# Mutating a nanobody against ketosteroid isomerase

Target, a ketosteroid isomerase from the Terrabacteria group: MSANNKAILEEANAAIAQGNNEGFLSFCADDMEWTFVGDKTLKGKEAVRQWMAMTYIEPPKFRVANLIAEGDFVTALGDITMKDEDGKAADYSYCDIWRFHGGKIVELRAFVIKTEVKDETSSAA

Starting nanobody (VHH): QLQLVESGGGLVQAGGSMRLSCAASRNIRKLTHGWHRQAPGKQRELVAKIYGKKIVYADSVKGRFTISRDNTKNTVYLQMNSLKVEDTAVYYCAALDLGIHMLYWGQGTQVTVSS

A model of the two together, with the target as the first chain:
Amino acid sequence: MSANNKAILEEANAAIAQGNNEGFLSFCADDMEWTFVGDKTLKGKEAVRQWMAMTYIEPPKFRVANLIAEGDFVTALGDITMKDEDGKAADYSYCDIWRFHGGKIVELRAFVIKTEVKDETSSAA
Amino acid sequence: QLQLVESGGGLVQAGGSMRLSCAASRNIRKLTHGWHRQAPGKQRELVAKIYGKKIVYADSVKGRFTISRDNTKNTVYLQMNSLKVEDTAVYYCAALDLGIHMLYWGQGTQVTVSS
């Protein structure tokens, strides 16, 4: 049930972490949708394949802090580090909401927010 | 709102060379650029991409193809040397603006390598 979807997501994430994009896509439905909340939706596995091919210069460095499963959904909370065009790293916090059907990933809604370290003295003022 | 226009395709004999150009309608410094190709009956595949100083090539073209860019001209190039019949495909320029999650494509240019 929902524990099975957690395990599927863990395998899918392991594939991405190893640079194995086709391994991840094997868990996806052909008509899956990948939404960058606030921006756009990639429609279909082919669109996702092309996005991954262009985006991942190297396997992404991410950590999963929590997986929360209920029904057809698994929510992944964690952080990811990405490099800009000058090679400078930036940290992000993410909340990914994955939807499953028949053991396949049919949707991702991704909330990704750049993390800033606030000056504690500014907050005290 | 980014336009990509490929040029430089055409017919070439095996062993020959060809350079493709991709002119972008705005500044490209912060973008990932790539060249993809699609042969008849085949899936579109990444050939080369560039982001900052990082460059990646498909195994099938390593040592023969070179991606480069000229930020002052907003242009990305694909130099193709030692061309093989297997390189025959429609070649597409792509640009990724990760900050707004946009992947842009050109219309494609045909490269035909004759034996």

The target site has a helical stretch (R49 to T55), strand residues (F36, D39, K40, K83, D84) and loop residues (Y56, I57, E85, D86). Numbering runs sequentially along each chain, and residues below belong to the binder unless marked as the target's.

All structures and binding changes here are computed by a model that assesses predicted interfaces, and none is measured. Each variant is made from, and compared with, the reference: the best design so far, initially the starting nanobody.

## CDR3 and the target helix

What does I100→Y/L103→V do to predicted affinity? In CDR3, I100 grazes target D39, while L103 rests against target Q50, W51 and M54.

Prediction: Affinity falls sharply. The variant cannot be placed reliably on the target. Shorter valine may lose helix packing, or tyrosine may be too bulky, but the two effects cannot be separated.

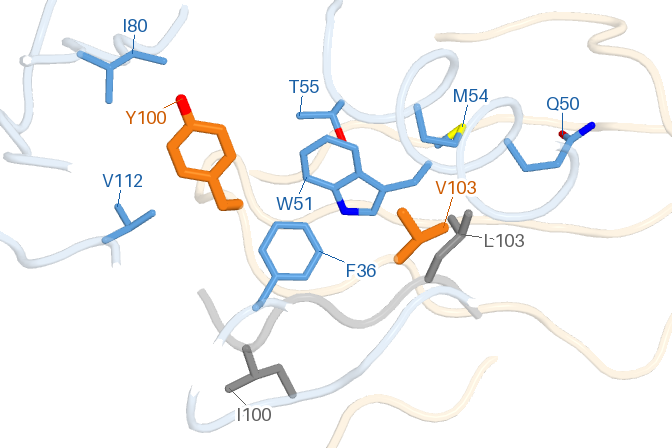
I100→Y/L103→V, with old side chains gray, new ones orange and target residues, including Q50, W51 and M54, blue. Throughout, dashed lines are the polar contacts of just the one model drawn; the text follows the consensus of the predictions, so the two can differ.

Is A95→Y bad news for modelled binding? A95, in CDR3, only brushes target M54.

Prediction: Yes, binding suffers badly. No dependable pose emerges, which may mean that this position has no room for an aromatic ring.

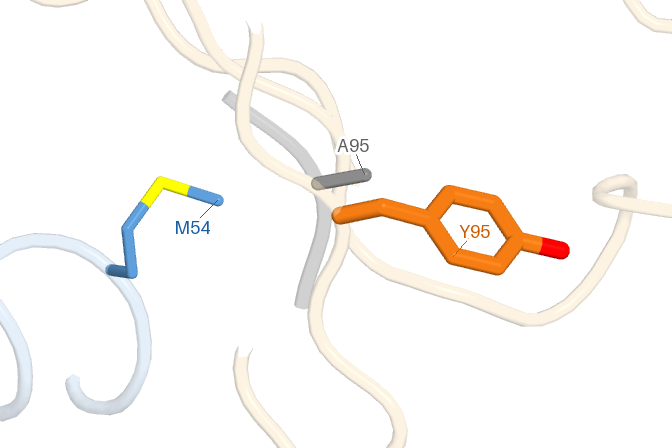
A95→Y beside target M54.

## CDR1, CDR2 and the charged edges

Does R29→N give a better, worse or equivalent binder in the model? R29, in CDR1, forms salt bridges with target E85 and D86.

Prediction: A worse binder. Its placement is uncertain, but short, neutral asparagine cannot pair charges with this acidic loop, a likely cause of the loss.

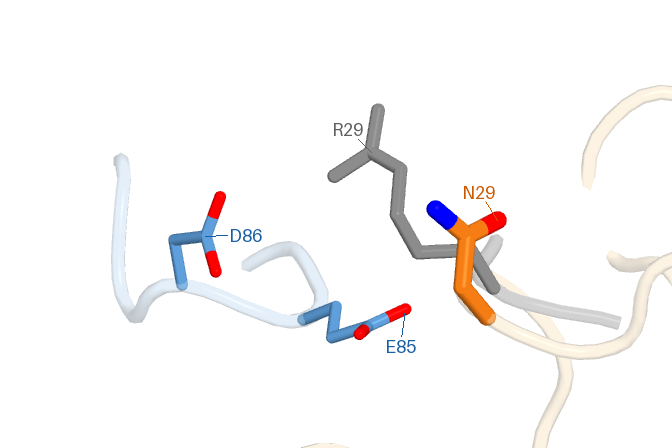
R29→N with target E85 and D86.

Is Y51→N expected to improve or spoil binding? Y51, in CDR2, lies against target I57, D84 and E85 and hydrogen-bonds to the backbone of target K83 and E85.

Prediction: It spoils binding. The model settles on no clear pose. Asparagine probably lacks the reach and broad surface that let tyrosine span these residues.

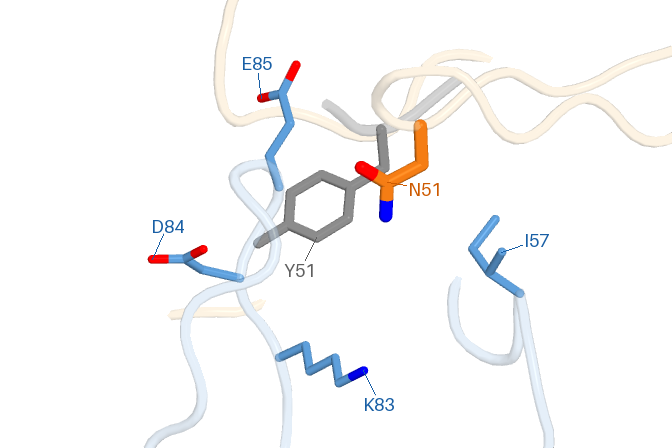
Y51→N with target I57, K83, D84 and E85.

How does K54→R/M102→E affect computed affinity? K54, in CDR2, touches target I57 and forms a salt bridge with target E58. M102, in CDR3, leans on target K40.

Prediction: Affinity rises greatly, and this variant becomes the reference. R54 keeps lysine's contacts and adds a hydrogen bond to the backbone of target D84, while E102 forms a salt bridge with target K40. Framework H36 loses its hydrogen bond to target Q50. Arginine's extra donors and glutamate's complementary charge could both contribute.

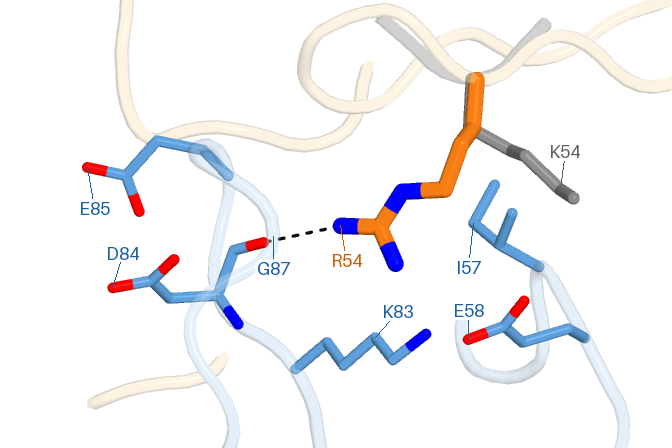
K54→R with target I57, E58, K83 and D84.

## Around target W51, M54 and T55

Does L96→V spell trouble for predicted binding? L96, in CDR3, packs against target W51, M54 and T55.

Prediction: Yes, binding weakens. V96 touches the same residues, but contacts shift elsewhere. R29 loses its salt bridges to target E85 and D86, K30 trades packing for a salt bridge with target E85, and Y51 and H36 gain hydrogen bonds to target E85 and Q50, respectively. In this background, the shorter side chain may seat the binder less favorably.

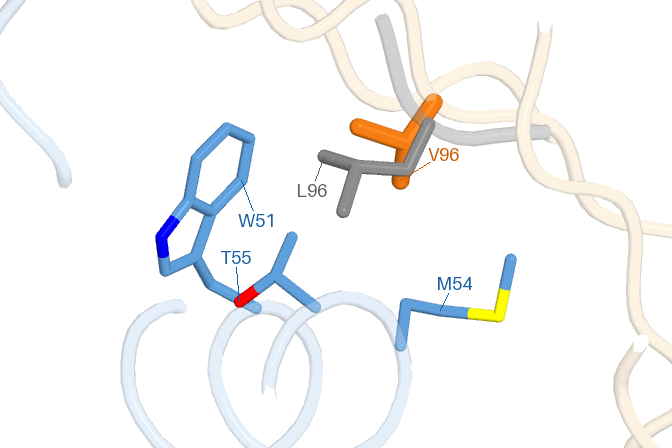
L96→V with target W51, M54 and T55.

Is L96→I/I100→V predicted to be better, worse or equivalent? L96 sits on target W51, M54 and T55, and I100 just reaches target D39.

Prediction: A far worse binder. There is no trustworthy pose to inspect. Isoleucine branches nearer the backbone than leucine and may fit the helix poorly, though V100 could share the blame.

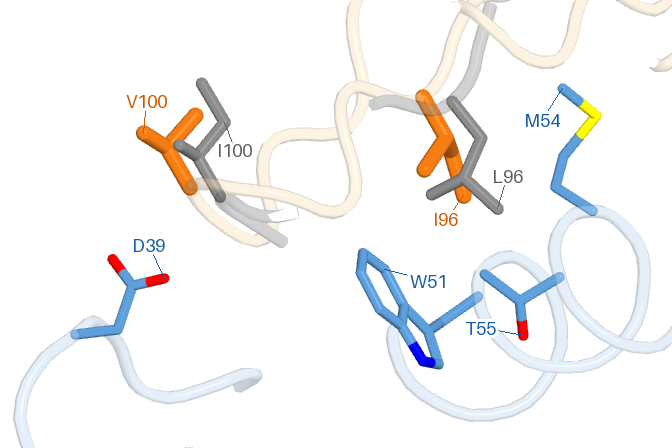
L96→I/I100→V with target D39, W51, M54 and T55.

Does H33→V/L96→I help or harm modelled binding? H33, in CDR1, skims target M54, while L96 covers target W51, M54 and T55.

Prediction: It harms binding severely. V33 still skims target M54, but I96 retains only target W51 and T55. K49 gains a hydrogen bond to the backbone of target M54, and L98 reaches target T55. Lost packing on the methionine may matter, although neither variant containing I96 isolates it.

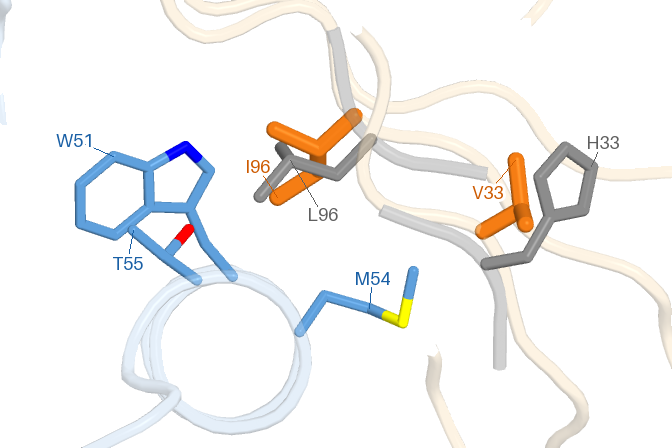
H33→V/L96→I with target W51, M54 and T55.

What is the expected effect of T32→I on affinity? T32, in CDR1, makes only glancing contact with target M54 and I57.

Prediction: Affinity increases, and I32 joins the reference. It packs against target M54 and T55, suggesting that a somewhat larger, nonpolar side chain fills space that threonine leaves open.

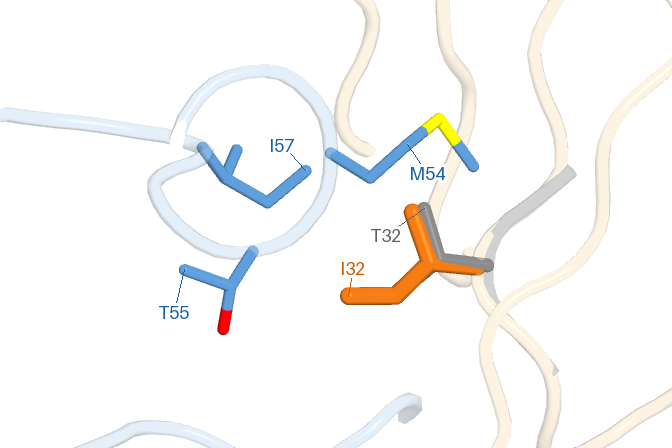
T32→I with target M54, T55 and I57.

Is G34→A bad for computed binding? G34, in CDR1, scarcely meets target M54.

Prediction: Yes, binding suffers. A34 now packs against target M54, so the contacts alone do not explain the loss. The added methyl may crowd the methionine, or the backbone may favor glycine.

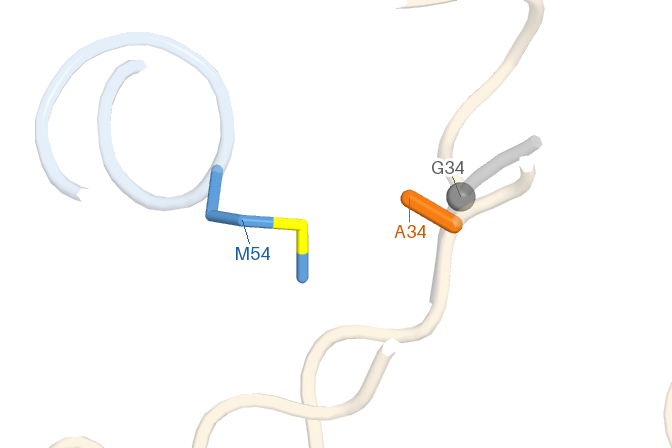
G34→A beside target M54.

Does the model rate L96→V/G99→K better, worse or equivalent? In the current reference, L96 contacts target M54 and T55, and G99, also in CDR3, grazes target D39.

Prediction: A better binder, so both mutations carry forward. V96 contacts target W51, M54 and T55, while K99 still only grazes target D39. L98 gains target T55, and L103 loses target M54. Since L96→V alone lost ground earlier, valine may fit differently with I32 present, or K99 may help through loop shape or attraction to target D39.

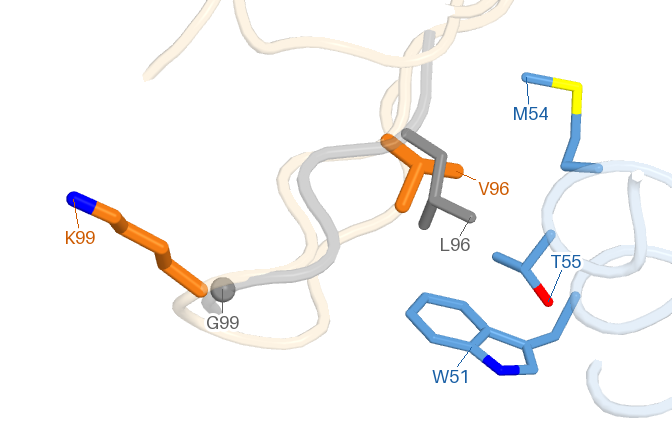
L96→V/G99→K with target W51, M54 and T55.

Would G34→M/K49→Q improve or spoil predicted binding? G34 lightly touches target M54. K49, in CDR2, hydrogen-bonds to the backbone of target A53 and Y56 and lies along target M54 and I57.

Prediction: It spoils binding badly. No convincing complex emerges. Methionine may overfill a spot where even alanine is unfavorable, and glutamine may not replace lysine's backbone bonds.

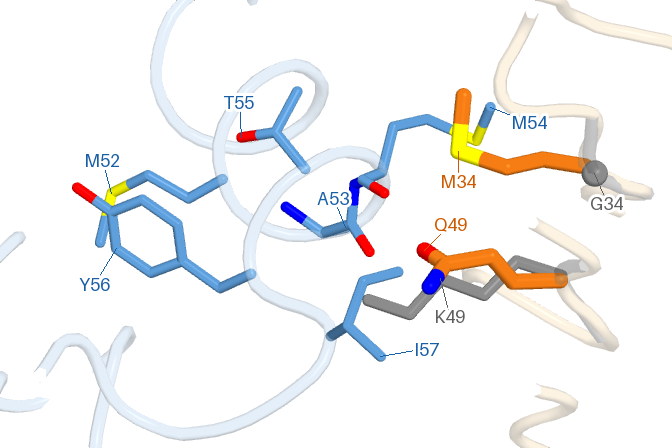
G34→M/K49→Q laid onto the reference's pose, with target A53, M54, Y56 and I57.

## CDR3 between strand and helix

How does H101→Y change modelled affinity? H101, in CDR3, nestles against target F36, D39 and W51 and hydrogen-bonds to that aspartate.

Prediction: There is no discernible effect, so the reference stays. Y101 keeps the packing without the hydrogen bond, suggesting that a ring against this partly aromatic patch is what counts.

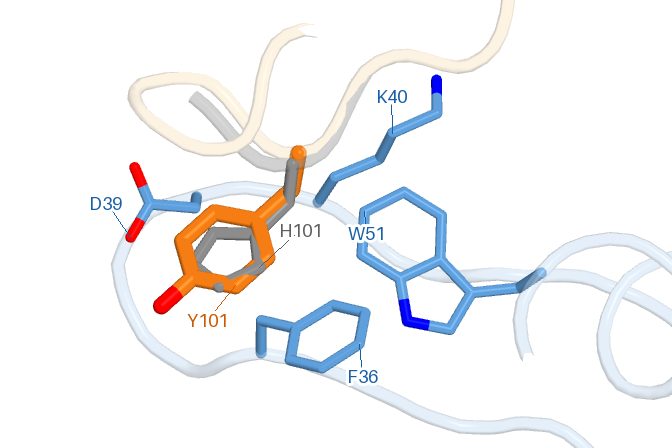
H101→Y with target F36, D39, K40 and W51.

Is K99→R bad news for expected binding? K99 has only marginal contact with target D39.

Prediction: No, it is neutral, and K99 stays. R99 is just as peripheral, which probably makes the two positive residues interchangeable. K30 gains a salt bridge with target E85 without evident benefit.

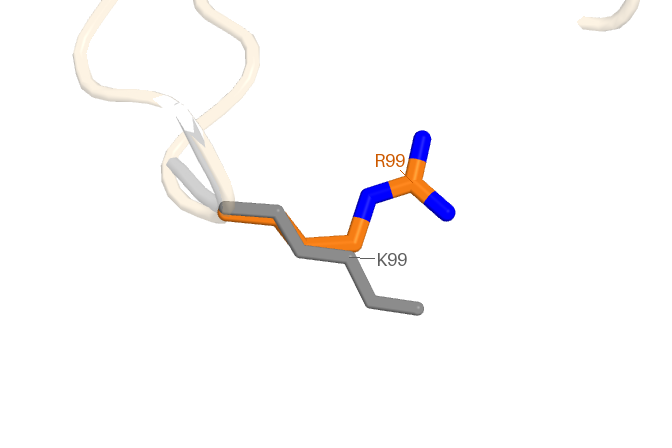
K99→R, with no target residue near enough to draw.

Is A95→S computed to be better, worse or equivalent? A95 brushes target M54.

Prediction: Equivalent, and A95 is retained. Serine makes the same faint contact. Set beside the tyrosine result, this suggests that size matters more than polarity here.

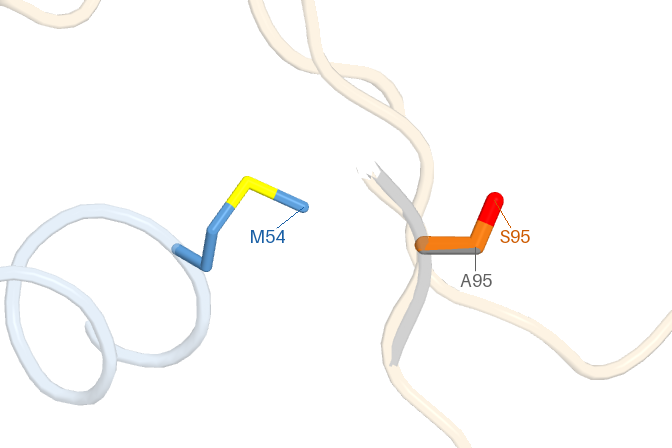
A95→S beside target M54.

## CDR1, CDR2 and the target loops

Does Y51→K strengthen or weaken binding in the model? Y51 packs against target I57, D84 and E85, with a hydrogen bond to that glutamate's backbone.

Prediction: It weakens binding greatly. K51 keeps only target I57. R29 loses its salt bridge with target E85, and R54 lets go of target K83 while regaining a salt bridge with target E58. Despite the nearby acids, positive charge seems a poor substitute for tyrosine's ring and hydroxyl.

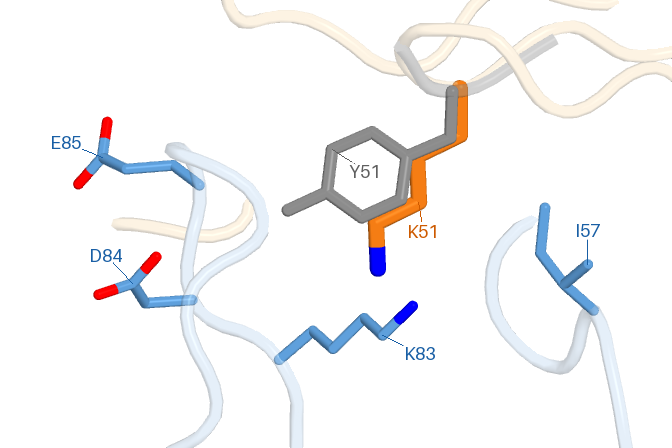
Y51→K with target I57, K83, D84 and E85.

What does Y51→K/E102→Q do to computed affinity? Y51 spans target I57, D84 and E85, and E102 pairs with target K40.

Prediction: Affinity drops steeply. K51 touches target I57 and hydrogen-bonds to the backbone of target K83, while Q102 meets target K40 without a salt bridge. Again, R29 loses its bridge to target E85 and R54 releases target K83. Y51→K alone causes a large loss, so the cost of E102→Q is unclear.

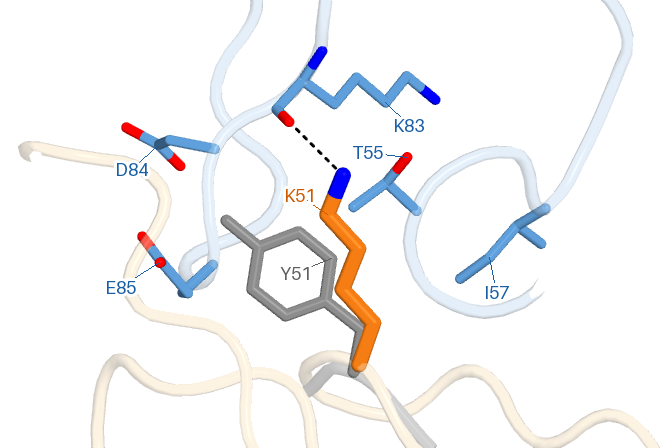
Y51→K with target T55, I57, K83, D84 and E85.

Does I32→Y/R54→L hurt predicted binding? I32 rests on target M54 and T55. R54 lies against target I57 and K83 and hydrogen-bonds to the backbone of target K83 and D84.

Prediction: Yes, binding suffers heavily. Y32 adds contact with target I57, but L54 keeps only that same target residue. R29 loses its bridge to target D86, and L98 leaves target T55. Leucine's side chain cannot donate hydrogen bonds and tyrosine may be oversized, so either could be responsible.

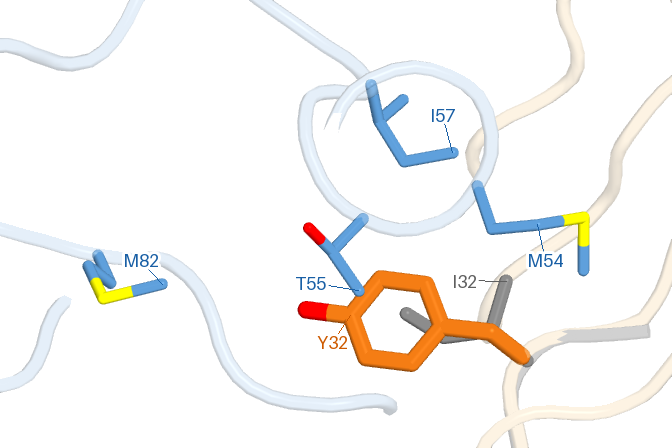
I32→Y with target M54, T55, I57 and M82.

Is I32→W expected to make a better, worse or equivalent binder? I32 packs against target M54 and T55.

Prediction: A much worse binder. W32 leaves target M54 and touches target T55, I57, K83, D84 and E85, hydrogen-bonding to the backbone of the last two. K30 gains a salt bridge with target D86, and L98 reaches target E85. However, R29 loses its salt bridges, Y51 loses target D84, and R54 sits near the like charge of target K83. The large ring apparently makes its contacts at its neighbors' expense.

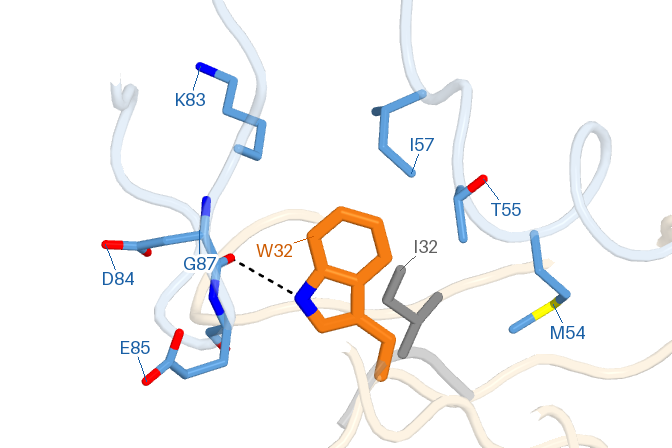
I32→W with target M54, T55, I57, K83, D84 and E85.

## The whole interface

The best design carries T32→I/K54→R/L96→V/G99→K/M102→E. It is predicted to bind far better than the start, and its interface is modelled with confidence.

Its sequence: QLQLVESGGGLVQAGGSMRLSCAASRNIRKLIHGWHRQAPGKQRELVAKIYGKRIVYADSVKGRFTISRDNTKNTVYLQMNSLKVEDTAVYYCAAVDLKIHELYWGQGTQVTVSS

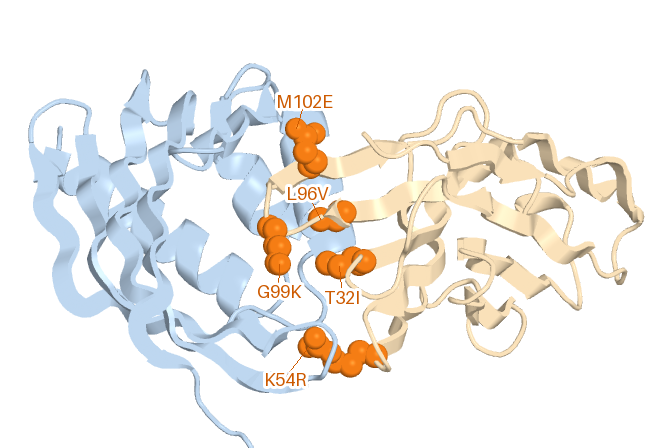
The final complex, with the target pale blue, the binder pale orange and side chains that differ from the start as orange spheres.

Over target W51, M54 and T55, the predictions favor medium-sized nonpolar side chains: I32, V96 (alongside K99), L98 and L103, supported by A94 and framework H36 and W105. Nearby positions do best small, with glycine at 34 and alanine or serine at 95. Histidine and tyrosine serve equally at 101, as do lysine and arginine at 99.

Around that core, they favor R29 against target E85 and D86, and Y51 across target I57, D84 and E85. The preferred design also has long hydrogen-bond donors, K49 and R54, reaching the target backbone, and acidic E102 facing target K40, though these positions are tested only in paired mutations.

The predictions argue against bulky aromatics at 32 or 95, asparagine at 29, asparagine or lysine at 51 and, less certainly, isoleucine at 96. Extra contacts appear to help only when the surrounding packing and charge pairs can accommodate them.